Target, a TNT domain-containing protein from Enterobacterales: MLEQFMGEGAWPPNRGFVKATRTTLQPGTLVDRYGGWIDEKGFYDSGTFISPVGSSFEGRALQSSTLDKPYSIYEVLKPLPVDTGPAIPWFGQPGYGTQHETFLKNDKLIEKGYLRKV

Starting design, a 74-residue minibinder: QKLSELTLEEFREAAKNSDDAFDAVVDVLFTSPEAIKLFGIPSVREMLKVIEKLLDSKEFEDLYKIAMKELKAQ

A model of the two together, with the target as the first chain:
Amino acid sequence: MLEQFMGEGAWPPNRGFVKATRTTLQPGTLVDRYGGWIDEKGFYDSGTFISPVGSSFEGRALQSSTLDKPYSIYEVLKPLPVDTGPAIPWFGQPGYGTQHETFLKNDKLIEKGYLRKV
Amino acid sequence: QKLSELTLEEFREAAKNSDDAFDAVVDVLFTSPEAIKLFGIPSVREMLKVIEKLLDSKEFEDLYKIAMKELKAQ
């Protein structure tokens, strides 16, 4: 039920964007995220969304339970293409915070040198 | 060996096998007005799929020419 709920009608349209535009995050840009998981081998992050560091949680329009997930800050190390824009209000949250969508999972972006975990 | 010195087929293979060449393809597709107009990628979510198709296509030569122009201008 939760998987069906989360995988079908539970998610906002348009990849969560009110309006998405293309931009490139420059080296030195700091972003953050609530997400990923930790096991005995370490930290993992298969997500593709990040936000300007310090963005309010409520502006991200995420499920409240997401606040309990690991919080990470990443630094952009080389020009990183993203789609960017305000998050659609969803999950009972006000939204309109800036979200960036990446073209690879965050773990892969770290592996390829686009991001480092701060 | 510099990426700007690679032939079409050397660059195609390098883009499949090395981060440097792959990153150059990504950069051209996102930042070059010529490449953006020619390939028309609608979102970052589609980027990987487009690159995979281009790497095995005749149209990759068009990307190669743009990439070489950009790399040699640096």
């Amino acid at each position: 039920m939760l998987e069906q709920f989360m995988g079908e009608g539970a998610w906002p349209p348009n990849r969560g964007f009110v309006k998405a535009t293309r931009t490139t995050l420059q080296p030195g840009t700091l972003v953050d995220r609530y997400g990923g998981w930790i096991d005995e081998k370490g930290f993992y992050d298969s997500g593709t969304f990040i936000s300007p560091v310090g963005s309010s949680f409520e502006g991200r329009a995420l499920q409240s339970s997401t606040l309990d997930k690991p919080y990470s800050i990443y630094e952009v190390l080389k020009p990183l293409p993203v789609d960017t824009g305000p998050a659609i209000p969803w999950f009972g949250q006000p939204g309109y915070g800036t979200q960036h969508e990446t073209f690879l999972k965050n773990d892969k972006l770290i592996e390829k040198g686009y991001l480092r975990k701060v | 060996q510099k990426l700007s010195e690679l032939t079409l087929e050397e660059f195609r293979e390098a883009a499949k096998n090395s981060d440097d060449a792959f990153d150059a393809v990504v950069d051209v597709l996102f930042t070059s007005p010529e490449a953006i107009k020619l390939f028309g990628i609608p979102s970052v979510r589609e980027m990987l799929k487009v690159i995979e198709k281009l790497l095995d296509s005749k149209e990759f030569e068009d990307l190669y020419k743009i990439a070489m122009k950009e790399l040699k201008a640096q």

The site combined the target's nonpolar P81, V82 and F103 with charged residues including R15, R22, K78, D83, E101 and K112. The binder approached it with helices 2 and 4 and the loop preceding helix 4. All structures and binding outcomes described here were computed, not measured.

## Trial 1: D19W+V26A

The takeaway for D19W+V26A was that predicted binding deteriorated sharply. In the parent, the best design so far, D19 formed a salt bridge with target K112, and V26 lay against target P81 and F103. The mutant had no reliable pose. Lost charge pairing and reduced nonpolar coverage were both plausible causes.

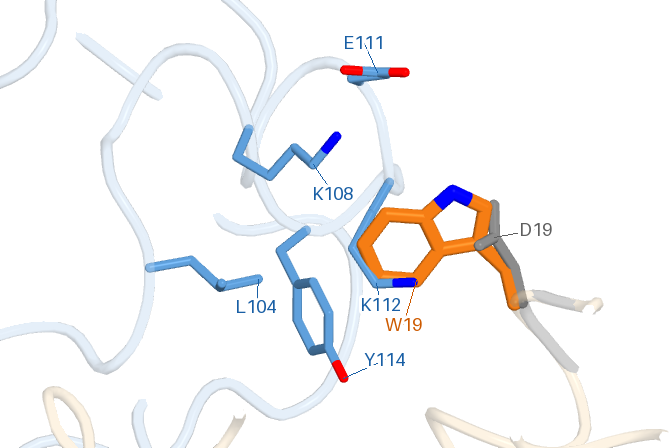
D19W overlaid on the parent's pose near target K112 and E111, with the old side chain gray, the new one orange and target residues blue. The close-ups each come from a single predicted structure, whose polar contacts are dashed; a bond that most other predictions lack is treated as absent in the text.

## Trial 2: R45I+M47L

In this binder, R45I+M47L greatly reduced predicted binding. On helix 4, R45 had paired with target E101 despite lying near the like-charged R15, while M47 touched target F103. Isoleucine cannot form that salt bridge, and leucine is less flexible than methionine, but without a credible complex neither explanation could be checked.

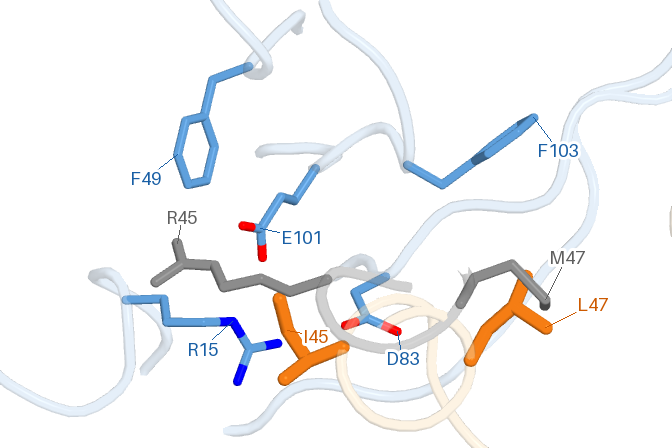
R45I+M47L with target R15, E101 and F103.

## Trial 3: F30K+V44S

The F30K+V44S mutant looked like a large step backward in the prediction. Binder F30 had rested on target R22 and P81, and V44 had nestled among target P81, V82, D83, E101, T102 and F103. No dependable pose emerged, perhaps because both hydrophobic groups became polar and lysine brought positive charge toward R22.

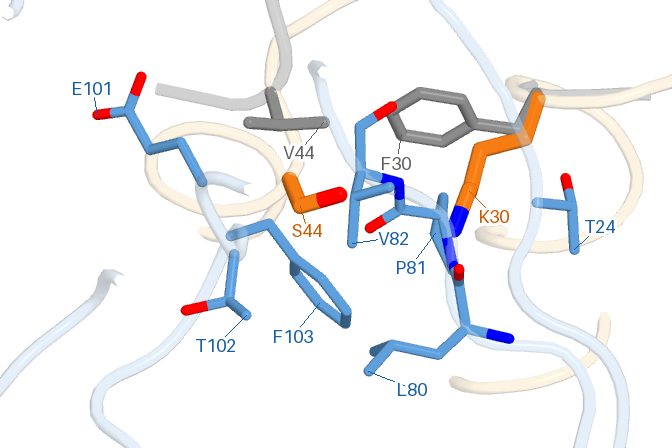
F30K+V44S overlaid on the parent's pose near target P81, V82 and F103.

## Trial 4: F22W+V44Y

For F22W+V44Y, the result was far weaker predicted binding. Binder F22, on helix 2, had leaned on target K112, while V44 was closely surrounded at the start of helix 4. Both replacements added bulk, and the complex could not be modelled with confidence. Crowding around tyrosine was one possible reason.

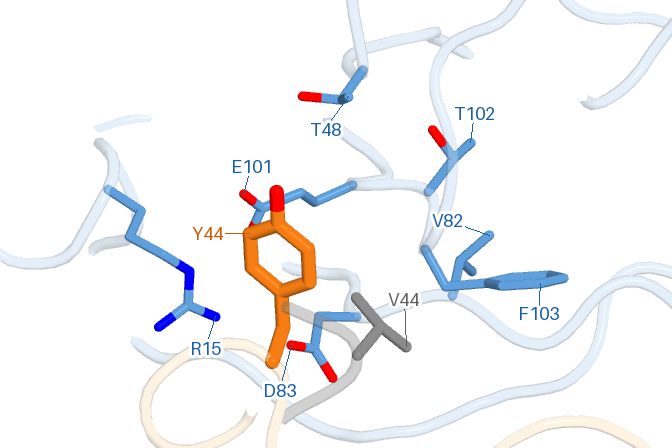
V44Y with target V82, D83, E101 and F103.

## Trial 5: T7S+P42A

Here T7S+P42A greatly boosted predicted binding, and the mutant became the parent. Binder position 7 made no steady target contact as either residue, and loop position 42 only grazed target R22 before and after. These contacts did not explain the gain, and neither mutation could be credited alone.

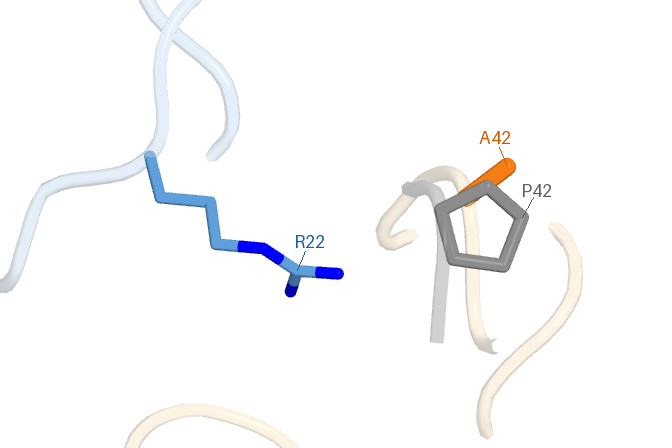
P42A beside target R22.

## Trial 6: I41P

The I41P mutant appeared much worse in the model. The backbone of binder I41 had hydrogen-bonded to target R22, but the mutant found no convincing placement. Proline restricts backbone geometry and lacks an amide hydrogen, so it may have disturbed the loop shape supporting that bond.

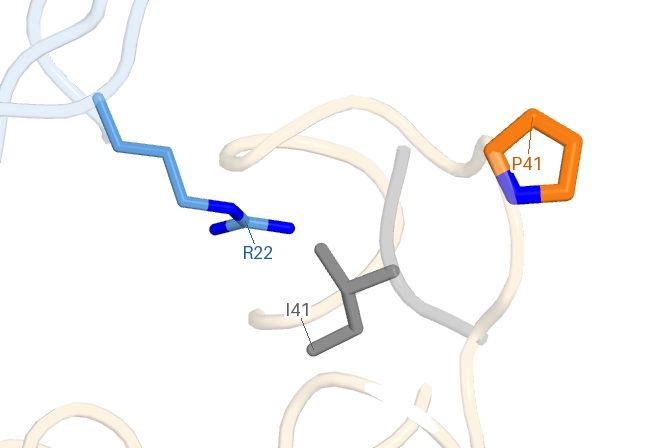
I41P overlaid on the parent's pose beside target R22.

## Trial 7: D23E+S43N

With D23E+S43N, predicted binding deteriorated severely. Binder D23 had formed a salt bridge with target K78 and a hydrogen bond with Y114, whereas S43 only brushed target R15 and D83. The mutant's pose was uncertain. Glutamate kept the charge but may have reached too far, or asparagine may have unsettled the loop.

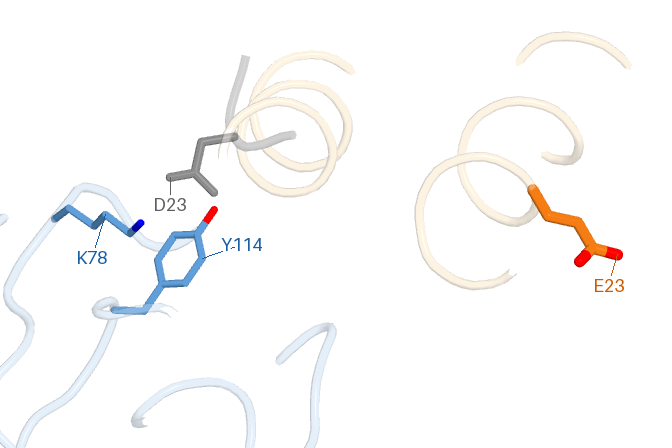
D23E overlaid on the parent's pose near target K78 and Y114.

## Trial 8: S43R

On its own, S43R strongly reduced predicted binding and left no trustworthy pose. The binder's small serine had sat at the edge of target R15 and D83. Arginine could in principle pair with D83, but its bulk or repulsion from R15 may have outweighed that opportunity.

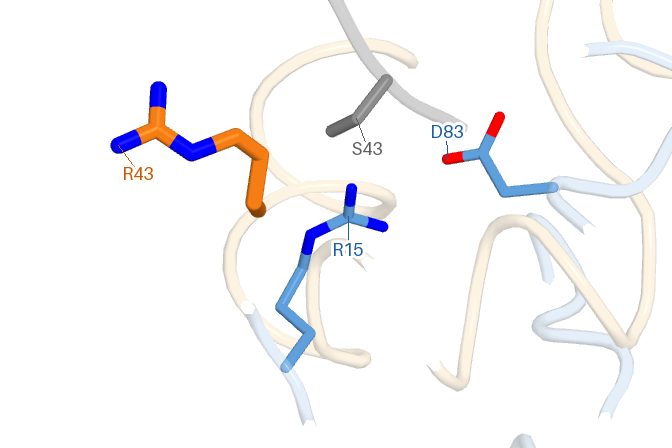
S43R overlaid on the parent's pose near target R15 and D83.

## Trial 9: I41L+L48G

The I41L+L48G mutant looked like a predicted improvement and became the parent. Binder L41 kept the backbone bond to target R22, while position 48 gave up its packing against target L104 and merely skimmed F103. Binder D23 gained packing with target K78, and M47 with P81. The D19 salt bridge disappeared, but so did the close approach of binder R45 to target R15. A slight reseating may have helped, though the two mutations were not separated.

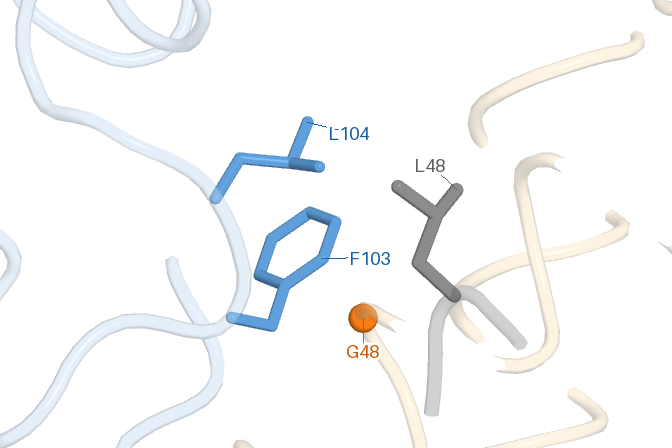
L48G near target F103 and L104.

## Trial 10: F30Q+V44T

The upshot of F30Q+V44T was that predicted binding declined. Binder Q30 still touched target P81, but replaced the ring's packing on R22 and T23 with hydrogen bonds to R22, T24 and the T23 backbone. Binder T44 added hydrogen bonds to target V82 and D83 and touched P81, while losing E101 and T102. Polar groups pay a price for leaving water, and the new bonds apparently did not compensate for that and the lost packing.

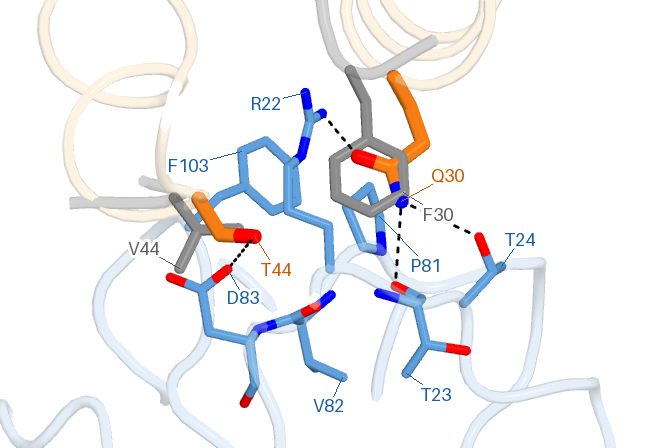
F30Q+V44T with target R22, T23, T24, P81, V82 and D83.

## Trial 11: L41E

In this design, L41E cut predicted binding sharply. Glutamate formed no salt bridge with target R22, and position 41 lost steady target contact altogether. Binder A42 now made a backbone bond to R22, while F30 lost its own and R45 left target E101. Since leucine had bonded through its backbone, its nonpolar side chain may have served to hold the loop in place.

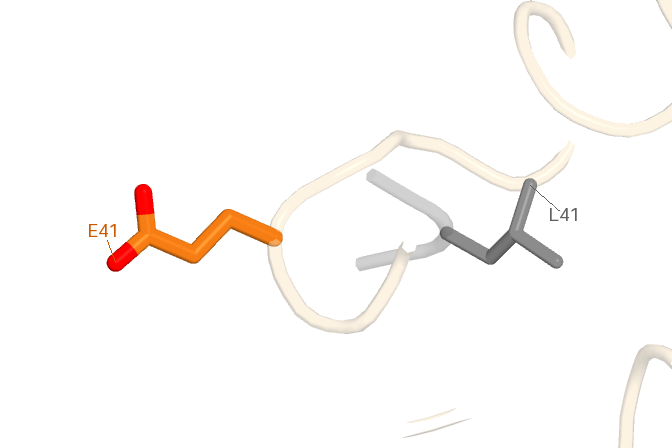
L41E, with the parent binder overlaid on the new pose and no target residue close enough to draw.

## Trial 12: K53N

The K53N mutant looked essentially unchanged in predicted binding, and the parent was retained. Neither lysine nor asparagine at this helix 4 position contacted the target steadily, which was consistent with the indifference to losing a charge.

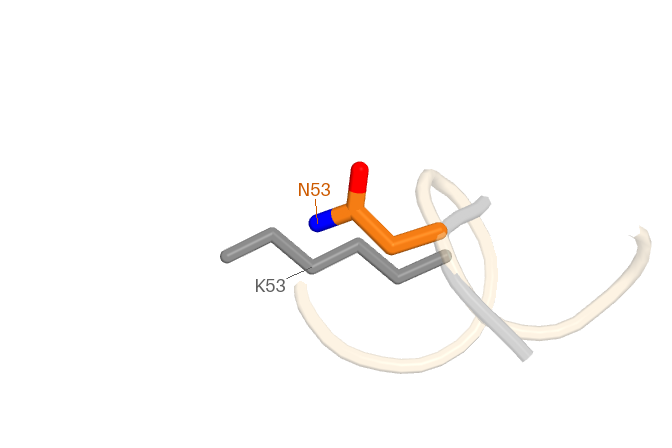
K53N, with no target residue close enough to draw.

## Trial 13: A42P

For A42P, the finding was improved predicted binding, and the mutation was carried forward. Alanine had scarcely reached target R22, whereas the restored proline bonded to it through the backbone. Binder F30 gained target F103 but lost T23 and its backbone bond to R22, and S43 replaced R45 against target R15. Proline may have stiffened the loop favorably. Its earlier removal had accompanied a gain, but together with T7S and before I41L+L48G, so its value may have depended on context.

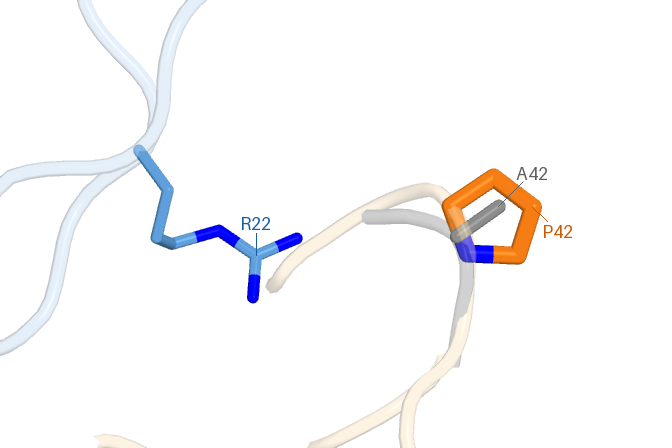
A42P beside target R22.

## Trial 14: I36N+K65E

In this background, I36N+K65E reduced predicted binding. Neither binder position, on helices 3 and 5 respectively, touched the target steadily before or after. Binder R45 regained contact with target R15, but the interface offered no clear explanation. An effect on the binder's own fold was possible.

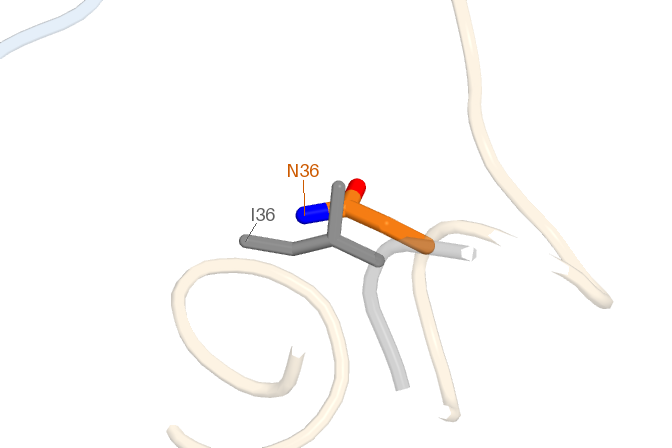
I36N, with no target residue close enough to draw.

## Trial 15: F30L+L41S

The F30L+L41S mutant looked like a major setback for predicted binding. Binder F30 had spanned target R22, P81 and F103, whereas leucine reached only P81. Binder S41 kept its backbone bond to R22, but P42 lost its own. The smaller side chains may have both uncovered the target surface and loosened the loop.

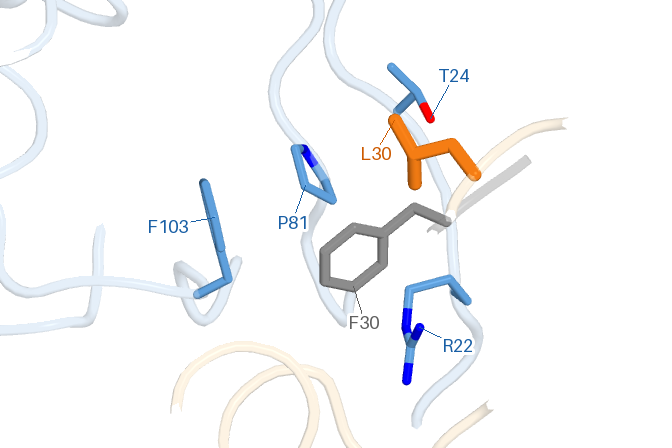
F30L with target R22, P81 and F103.

## Trial 16: F22L+R45Y

The outcome of F22L+R45Y was a steep fall in predicted binding. Binder L22 retained target K112 but lost the contact that phenylalanine had made with F103. Binder Y45 lay against target R15 instead of E101, and S43 lost its contact with R15. Either the shorter reach at 22 or the missing positive charge at 45 could have contributed.

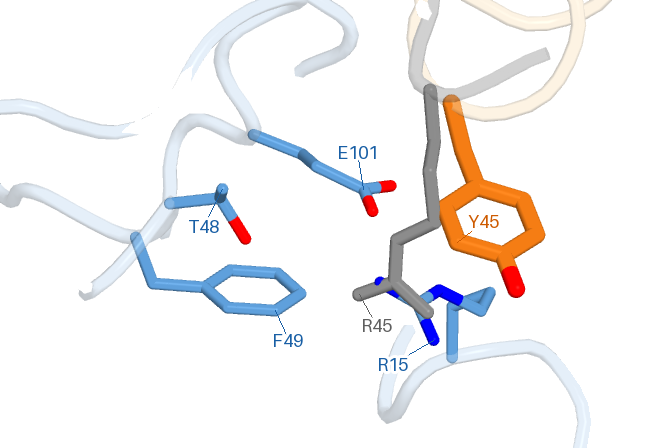
R45Y with target R15 and E101.

## Trial 17: F22I+M47D

In this binder, F22I+M47D weakened predicted binding drastically, leaving the pose unresolved. Binder F22 had bridged target F103 and K112, while M47 now only lightly touched target R22. Isoleucine lacks the ring's broad face, and aspartate placed a charge at a position that had earlier met nonpolar surface, so either may have been costly.

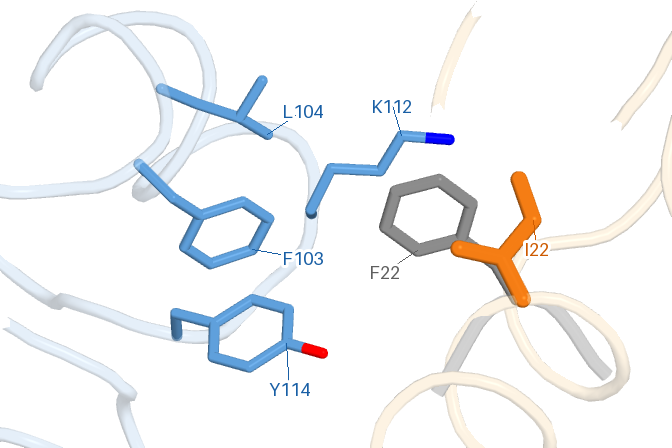
F22I overlaid on the parent's pose near target F103 and K112.

## What the predictions favored

The best design came from trial 13 and carried T7S+I41L+L48G, with position 42 back to proline. Its modelled interface was confident, and its predicted binding far exceeded that of the start.

Final design: QKLSELSLEEFREAAKNSDDAFDAVVDVLFTSPEAIKLFGLPSVREMGKVIEKLLDSKEFEDLYKIAMKELKAQ

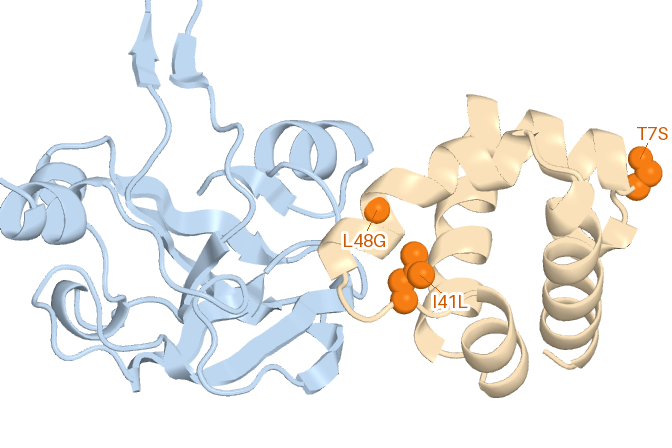
The final complex, with the target pale blue, the binder pale orange and side chains that differ from the start as orange spheres.

The predictions favored nonpolar coverage of target F103 and P81, with aromatic rings at binder positions 22 and 30, compact valines at 26 and 44, and I51 also against F103. V44 had the broadest reach and made a backbone bond to target D83. Around this patch, the favored arrangement placed binder D23 against target K78 and Y114, and R45 beside target E101. Most of these preferences rested on paired mutations, so individual contributions remained uncertain.

Single mutations gave firmer evidence for the binder loop facing target R22 and R15. There the predictions favored a branched hydrophobic residue at 41 and, in the final background, proline at 42, both bonding to R22 through their backbones, followed by a small serine at 43. They disfavored proline or glutamate at 41 and arginine at 43 and, more tentatively, shrinking the aromatic rings, enlarging V44 or trading nonpolar packing for extra hydrogen bonds.